Redesigning a nanobody against an Actinomycetota glutaredoxin

The starting design was a 114-residue nanobody modelled against a glutaredoxin, a small redox protein, from Actinomycetota. Every structure and binding effect described here was computed, and none was measured.

Target sequence: MHKVTVYTRSGCGLCVTAEQDVERICGELGVEWEVVDVDTDPELRAEYGDRVPVIAIDGKEHGYWRVEEERFRAALV

Starting nanobody sequence: QVQLVESGGGLVQAEGSLRLSCLVSGDIFSSASLGWYRQAPGKQREFVARIGAYGTISYADSVRGRFTISKDNSKKTLYLQMGSLQPEDTAVYYCRLQYRGDYWGQGTQVTVSS

In silico complex, binder last:
């Protein structure tokens, strides 16, 4: 079973949309997901802070800024 | 500091029911993603159910149709109603809260006898 991580931060409008999309799609597919605030860890802020939201599947970056739904669903089947 | 306290575990016969509760201290309950996880002896902790921050409810395949997750924002309490319990449901059940941080409860033991 896959696990999805969304790297986000406060005050990020694109992050809200991506979080909602991940929550909806993963809920439909029965896939575990989590949301991680990059500002809680200096290494996460350095890696992702300029590019949030970043969507990872099983620890590997899948996409950023938005969820491309067809491609995202295909990676989780 | 945010604290999560589970309760409601115990010993129950197969096909029985239990209701777990998780009381959360702090103001972040209504804004958080909330979930239940479980860990059987010698196994990795596994996902059971979640209510996401935007209200989406999801279940692991192994519990879908038998367990129901819910919450009461006024009481700051997350619930797991467990029905049709089987011996393989035996585990320590943990409450998890995510809101700018990741918080776990101490766990409550559920034992299902055959």
């Amino acid at each position: 079973m896959h696990k999805v991580t969304v790297y986000t931060r406060s005050g990020c409008g694109l992050c809200v949309t991506a979080e909602q999309d991940v929550e909806r799609i993963c809920g439909e597919l029965g896939v575990e997901w989590e949301v991680v605030d990059v500002d809680t860890d200096p290494e996460l802020r350095a890696e992702y802070g300029d590019r949030v939201p970043v969507i990872a599947i099983d620890g590997k970056e899948h996409g950023y800024w938005r969820v491309e739904e067809e491609r995202f669903r295909a990676a989780l089947v | 500091q945010v604290q999560l306290v589970e309760s409601g575990g115990g010993l129950v016969q197969a096909e029985g029911s239990l209701r777990l509760s998780c009381l959360v201290s702090g103001d972040i309950f209504s804004s958080a993603s909330l979930g239940w996880y479980r860990q059987a002896p010698g196994k990795q902790r596994e996902f059971v159910a979640r209510i996401g921050a935007y209200g989406t409810i999801s279940y692991a395949d192994s519990v879908r149709g038998r367990f129901t997750i819910s919450k009461d924002n006024s009481k700051k309490t997350l619930y797991l109603q467990m029905g049709s319990l089987q011996p393989e449901d035996t585990a320590v059940y943990y409450c998890r809260l995510q809101y700018r941080g990741d918080y776990w409860g101490q766990g409550t033991q559920v034992t299902v006898s055959s």

Residues are numbered sequentially along each chain, without an antibody numbering scheme. The nanobody rested mainly on its CDR2 loop, whose backbone from A53 to T56 hydrogen-bonded to E23 on a target helix. Y54 lay against target V16, E19, Q20 and E23, while R50 and S58 met W33 on a target strand. Framework Y37 hydrogen-bonded to target E32. In CDR3, R96 formed salt bridges with target E32 and E34, and R100 reached target S10 and D37.

Each mutant was made from the best design so far, the current lead, and compared with it. All changes were in the nanobody.

Mutant 1. G52→D, in CDR2, was predicted to be harmful. The glycine had only grazed target E23 and W33, and with aspartate no reliable binding mode emerged. An added side chain may have crowded the loop, and a negative one may also have repelled E23. The starting design remained the lead.

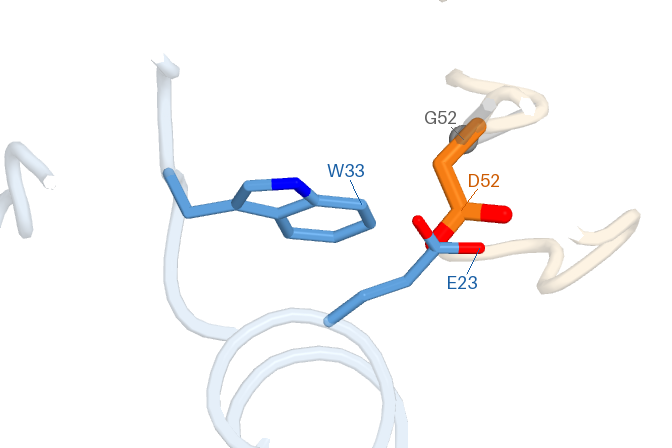
G52→D overlaid on the earlier pose near target E23 and W33, with the old side chain gray, the new one orange and target residues blue. Dashes in these pictures mark polar contacts in a single prediction; the discussion ignores those that don't recur across predictions.

Mutant 2. R50→K, in CDR2, was predicted to boost binding, and this became the current lead. Like arginine, lysine lay against target W33 and hydrogen-bonded to its backbone. These unchanged contacts did not explain the gain, although a slimmer side chain may have fitted more easily beside the ring.

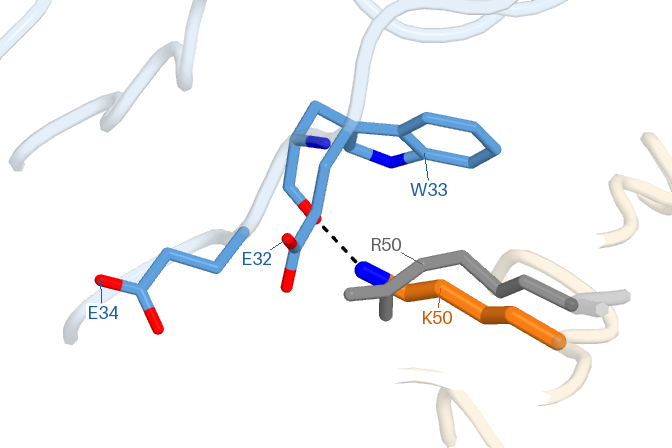
R50→K beside target E32, W33 and E34.

Mutant 3. T56→Y and S58→T in CDR2, with Q98→K in CDR3, gave a large predicted loss and were not kept. In the lead, T56 had hydrogen-bonded to target E23, S58 had touched target W33, and Q98 had hydrogen-bonded to the backbone of target V35. The mutant could not be placed with confidence, so its contacts and the responsible change were unknown.

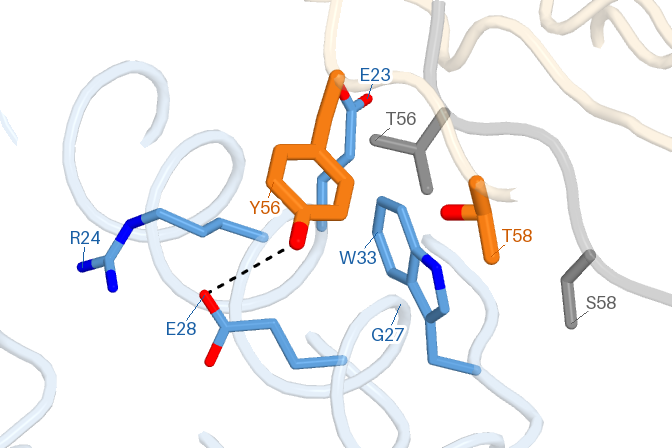
T56→Y and S58→T near target E23, R24, G27 and W33.

Mutant 4. The CDR2 changes K50→F, Y54→Q and G55→K were predicted to be very damaging and were dropped. No dependable complex was obtained. Phenylalanine could not supply lysine's hydrogen bond to target W33, glutamine offered no ring to cover the helix, and lysine may have strained the turn where G55 bonded to target E23. Any of these could have contributed.

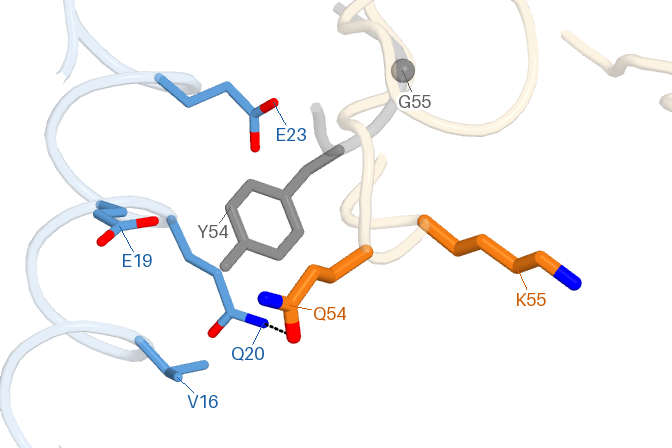
Y54→Q and G55→K near target V16, E19, Q20 and E23.

Mutant 5. Combining G52→V, G55→P and T56→Q in CDR2 was predicted to diminish binding sharply, and the lead stood. The mutant's position on the target was uncertain. Proline lacks the backbone NH that glycine can offer to target E23, while valine added bulk at position 52 and glutamine replaced another E23 partner. The loop's fit around that glutamate was plausibly disrupted.

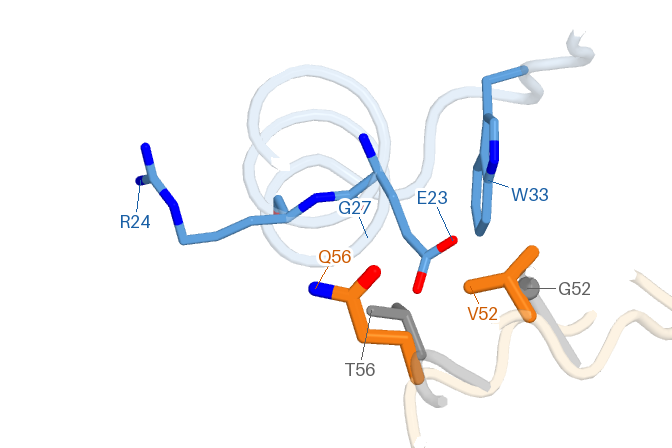
T56→Q and G52→V overlaid on the earlier pose near target E23, R24, G27 and W33.

Mutant 6. G52→V, Y54→L and G55→S, all in CDR2, were far inferior by the score and were discarded. Again no trustworthy pose was found. The changes removed the ring that covered the target helix and both glycines beside target E23. Glycine permits backbone angles that other residues resist, so even small replacements might have reshaped the loop.

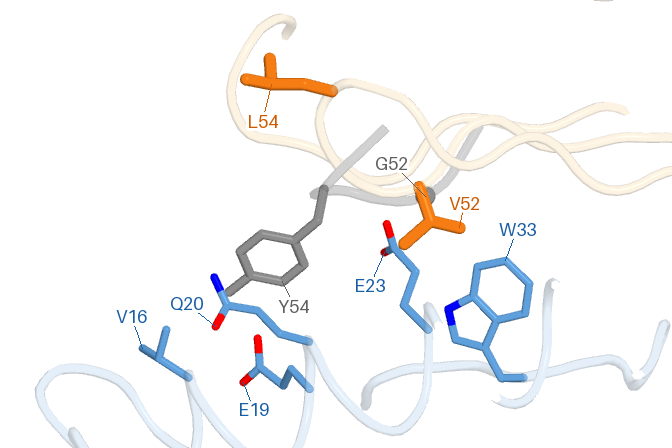
Y54→L and G52→V overlaid on the earlier pose near target V16, E19, Q20, E23 and W33.

Mutant 7. A53→K and Y54→F in CDR2, with R96→F in CDR3, were together predicted to be harmless, but did not displace the lead. K53 added a salt bridge to target E19, and F54 kept the helix packing without tyrosine's hydrogen bond to E19. Position 96 lost its salt bridge to target E34. Elsewhere, Q98 settled against target V35, while G55 and T56 each lost a hydrogen bond to target E23. Gains and losses may have cancelled.

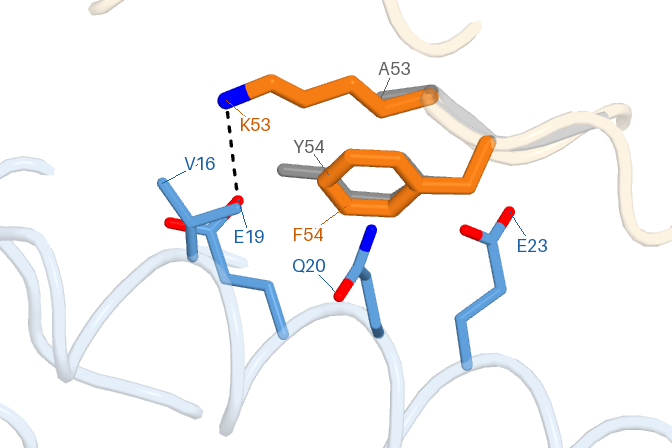
Y54→F and A53→K beside target V16, E19, Q20 and E23.

Mutant 8. Y54→F, T56→Y and S58→T, all in CDR2, produced a large predicted gain and were carried forward. F54 still covered the helix. Y56 gave up threonine's side-chain hydrogen bond to target E23 but kept the backbone one and extended its packing to target R24. T58 retained contact with target W33, added hydrogen bonds to it and to the backbone of target G27, and nestled against G27 and target G30.

The broader contact probably helped, though no change was isolated. Since Y56 and T58 had also appeared in mutant 3, either Q98→K had hurt there or the pair needed F54.

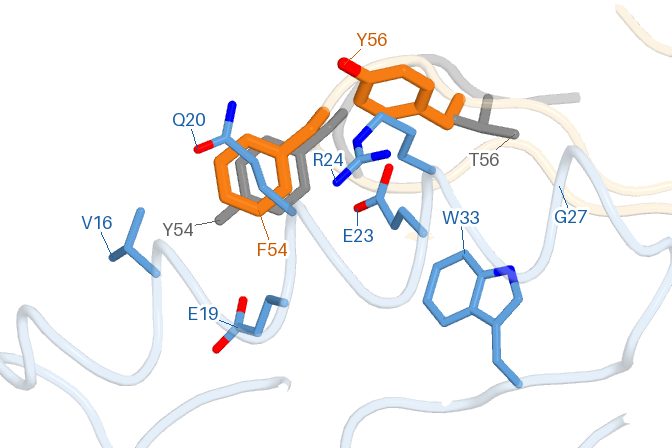
Y54→F and T56→Y beside target V16, E19, Q20, E23 and R24.

Mutant 9. F54→H in CDR2, with Q98→Y and R100→L in CDR3, was predicted to be very harmful, leaving the lead unchanged. No pose was convincing. Histidine put a smaller, more polar ring at the helix-facing position. The CDR3 changes replaced the partner of the target V35 backbone and the arginine that bonded to target S10 and D37, possibly weakening both sides of the interface.

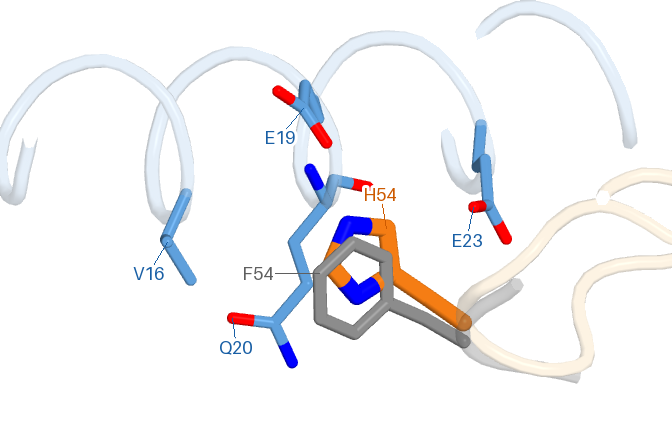
F54→H overlaid on the earlier pose near target V16, E19, Q20 and E23.

Mutant 10. A large predicted loss followed the CDR2 changes K50→R, A53→T and Y59→N, which were not kept. Arginine traded lysine's contacts with target W33 for a salt bridge to target E32. T53 added a hydrogen bond to target E23, and position 59 lost its faint contact with target G30. The new polar bonds did not ensure a better design, and leaving W33 may have been costly.

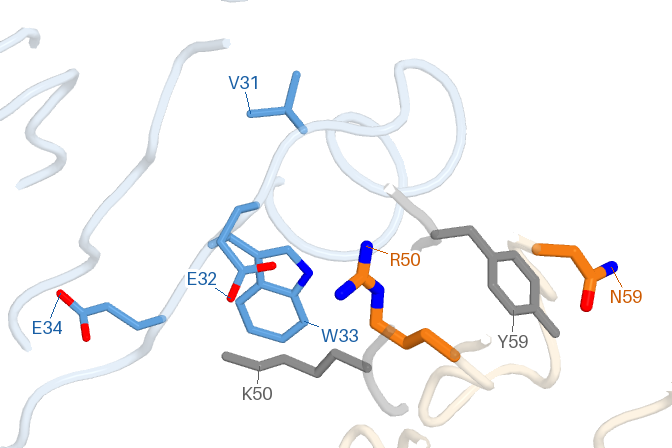
K50→R and Y59→N near target V31, E32, W33 and E34.

Mutant 11. G52→R, Y56→D and T58→W, in CDR2, were predicted to diminish binding greatly and were set aside. The binding mode was unresolved. Aspartate replaced a packing ring with a negative charge near target E23. Arginine and tryptophan were probably too bulky for sites where glycine and threonine had sat beside target W33.

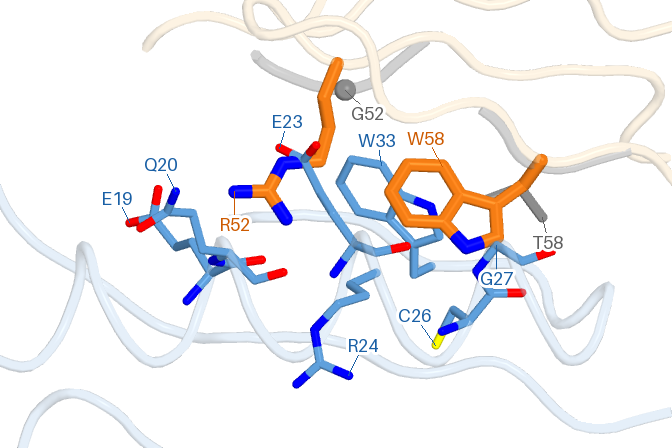
T58→W and G52→R overlaid on the earlier pose near target E23, G27 and W33.

Mutant 12. Y56→F and Y59→F in CDR2, with R100→Y in CDR3, were predicted to be highly damaging, so the lead stayed. Both phenylalanines preserved their predecessors' contacts, with target E23 and R24 and, faintly, G30. Y100 merely leaned on target S10, losing arginine's hydrogen bond there and its salt bridge to target D37. Nanobody Y37 also lost its bond to target E32. These polar losses offered a likely but unproven explanation.

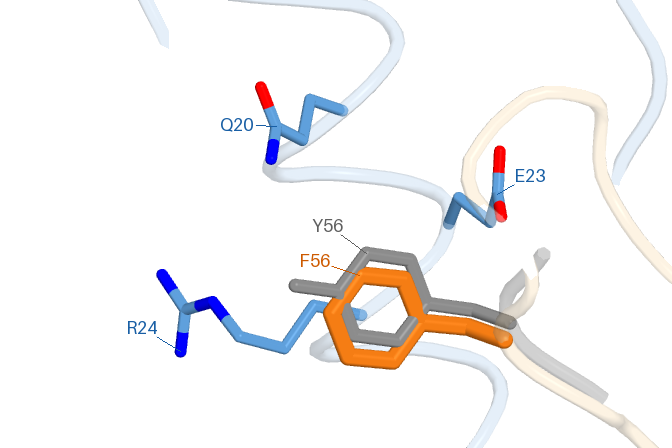
Y56→F beside target Q20, E23 and R24.

Mutant 13. K50→R and Y56→T in CDR2, plus Q98→N in CDR3, brought a steep predicted loss and were discarded. R50 still touched target W33 but exchanged the hydrogen bond for a salt bridge to target E32. T56 regained its side-chain bond to target E23 but left R24, while N98 kept the bond to target V35.

Nanobody R96 and R100 gained contacts with target E32 and D37, respectively, but framework F47 drew away from E32, and T58 no longer packed against target G27 and G30. The added polar contacts apparently could not compensate for lost packing.

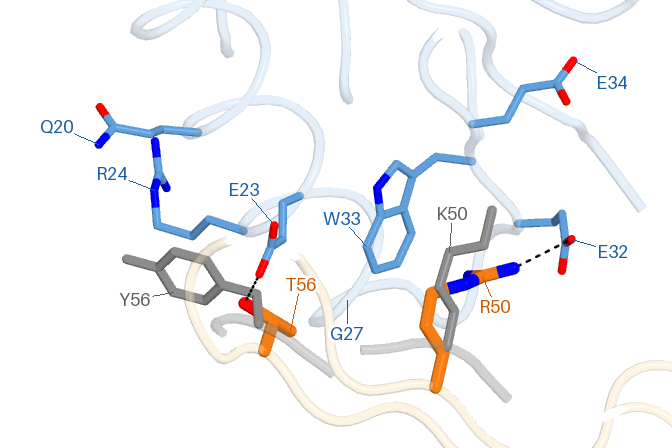
Y56→T and K50→R near target E23, R24, E32 and W33.

Mutant 14. G52→F and Y56→Q in CDR2, with G101→K in CDR3, were predicted to be severely harmful and were not retained. No reliable complex emerged. The changes removed the ring lying on target E23 and R24 and enlarged two glycines, of which G101 had only brushed target T40. Crowding at position 52 was again a plausible cause.

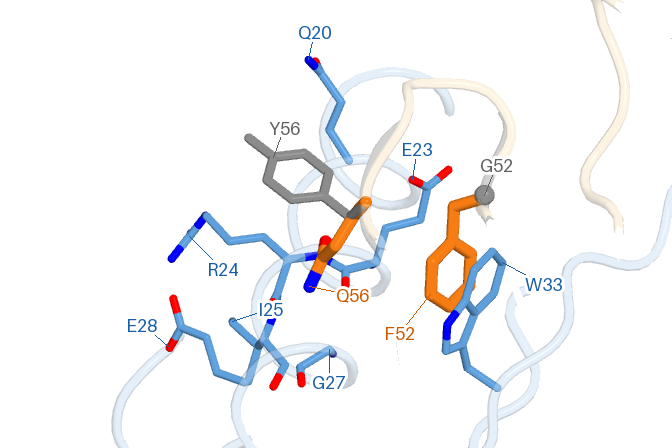
Y56→Q and G52→F overlaid on the earlier pose near target E23, R24 and W33.

Mutant 15. A53→Y, in CDR2, was predicted to be tolerated without benefit, and the lead stood. The backbone bond to target E23 persisted and the ring added no contact, suggesting that this position worked through its main chain. Nanobody Y37 gained packing on target E32, while T58 lost packing on target W33, and Q98 and R100 lost hydrogen bonds to target V35 and S10.

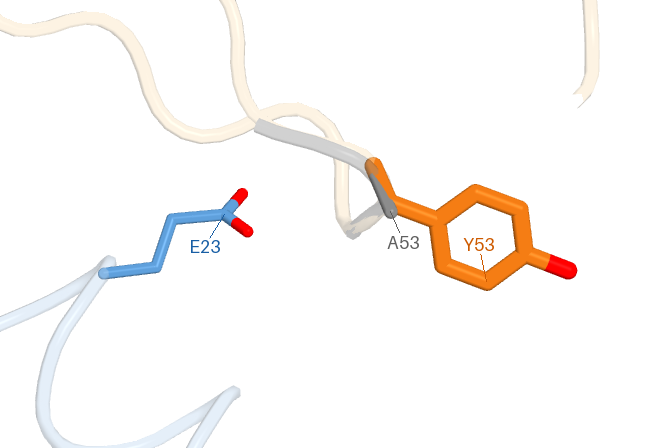
A53→Y beside target E23.

Mutant 16. The CDR2 changes K50→H, G52→L and A53→V were predicted to diminish binding markedly and were dropped. The nanobody could not be positioned reliably. Histidine replaced the flexible lysine on target W33, and two branched side chains entered the loop beside target E23. Given the earlier results at position 52, leucine was a reasonable suspect.

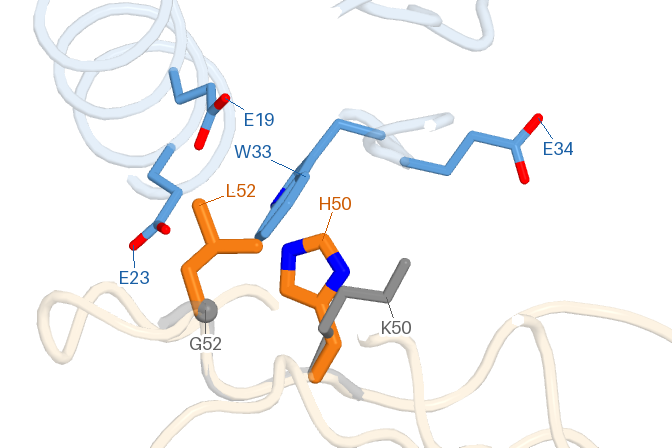
G52→L and K50→H overlaid on the earlier pose near target E19, E23, W33 and E34.

Mutant 17. S33→N in CDR1, with K50→M and I57→E in CDR2, was predicted to be advantageous and became the current lead. N33 rested against target W33, which serine had only skimmed. M50 kept its packing on that ring without lysine's hydrogen bond, and E57, like isoleucine, scarcely reached target G27.

Nanobody G52 gained a backbone bond to target E23 and Y37 gained packing on target E32, although T58 lost packing on W33. A closer fit around the tryptophan may have helped, but the changes were not tested separately.

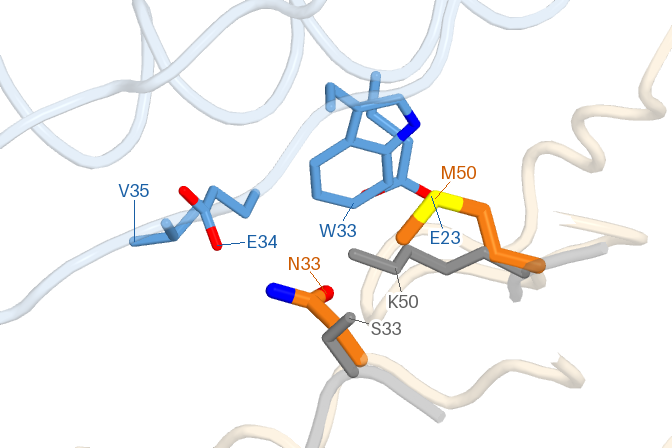
K50→M and S33→N near target E23, W33, E34 and V35.

Mutant 18. R96→N, in CDR3, gave a predicted loss and was not kept. Arginine had formed a salt bridge with target E34 despite lying near the like-charged target K3, whereas the shorter, neutral asparagine made no lasting contact. The bridge probably outweighed the repulsion. Its loss in mutant 7 may have been offset by the accompanying changes.

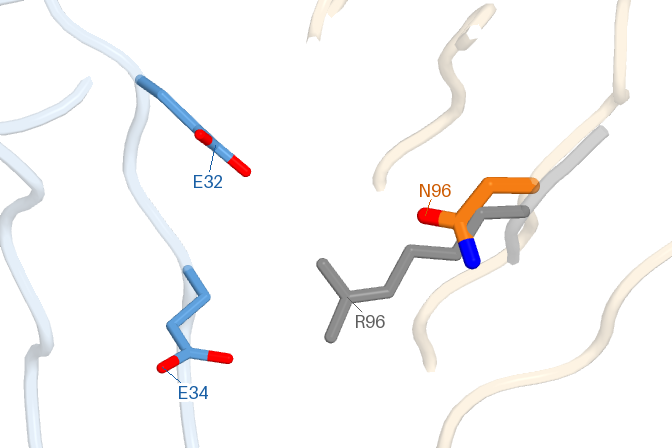
R96→N near target E32 and E34.

The best design overall was mutant 17, which ranked far above the start and had a confidently predicted interface. It carried S33→N, R50→M, Y54→F, T56→Y, I57→E and S58→T.

Final nanobody sequence: QVQLVESGGGLVQAEGSLRLSCLVSGDIFSSANLGWYRQAPGKQREFVAMIGAFGYETYADSVRGRFTISKDNSKKTLYLQMGSLQPEDTAVYYCRLQYRGDYWGQGTQVTVSS

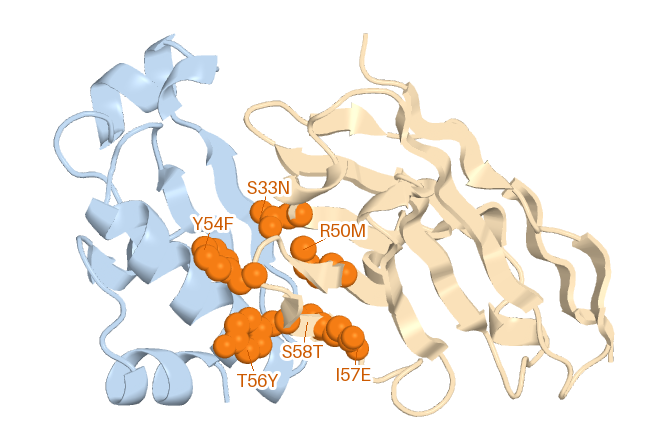
The final complex, with the target pale blue, the nanobody pale orange and side chains that differ from the start as orange spheres.

Against this target, the predictions favored a CDR2 loop that wrapped target E23 in backbone hydrogen bonds from nanobody positions 52 to 56. Glycine was preferred at 52 and probably at 55, while 53 accepted a larger residue. The best designs covered the target helix from V16 to R24 with phenylalanine at 54 and tyrosine at 56, and placed a compact threonine at 58 beside target G27, G30 and W33. Target W33 was best served by a slender, flexible side chain at 50, lysine or methionine, the latter accompanied by asparagine at 33.

Around this core, the predictions favored arginine at 96 for target E34 and retention of framework Y37 and F47 against target E32. Glutamine at 98 and arginine at 100, facing target V35 and S10, had less direct support. The features to avoid were any side chain at 52, arginine at 50 and asparagine at 96. Losing the rings at 54 or 56 also accompanied large predicted losses, though always alongside other changes.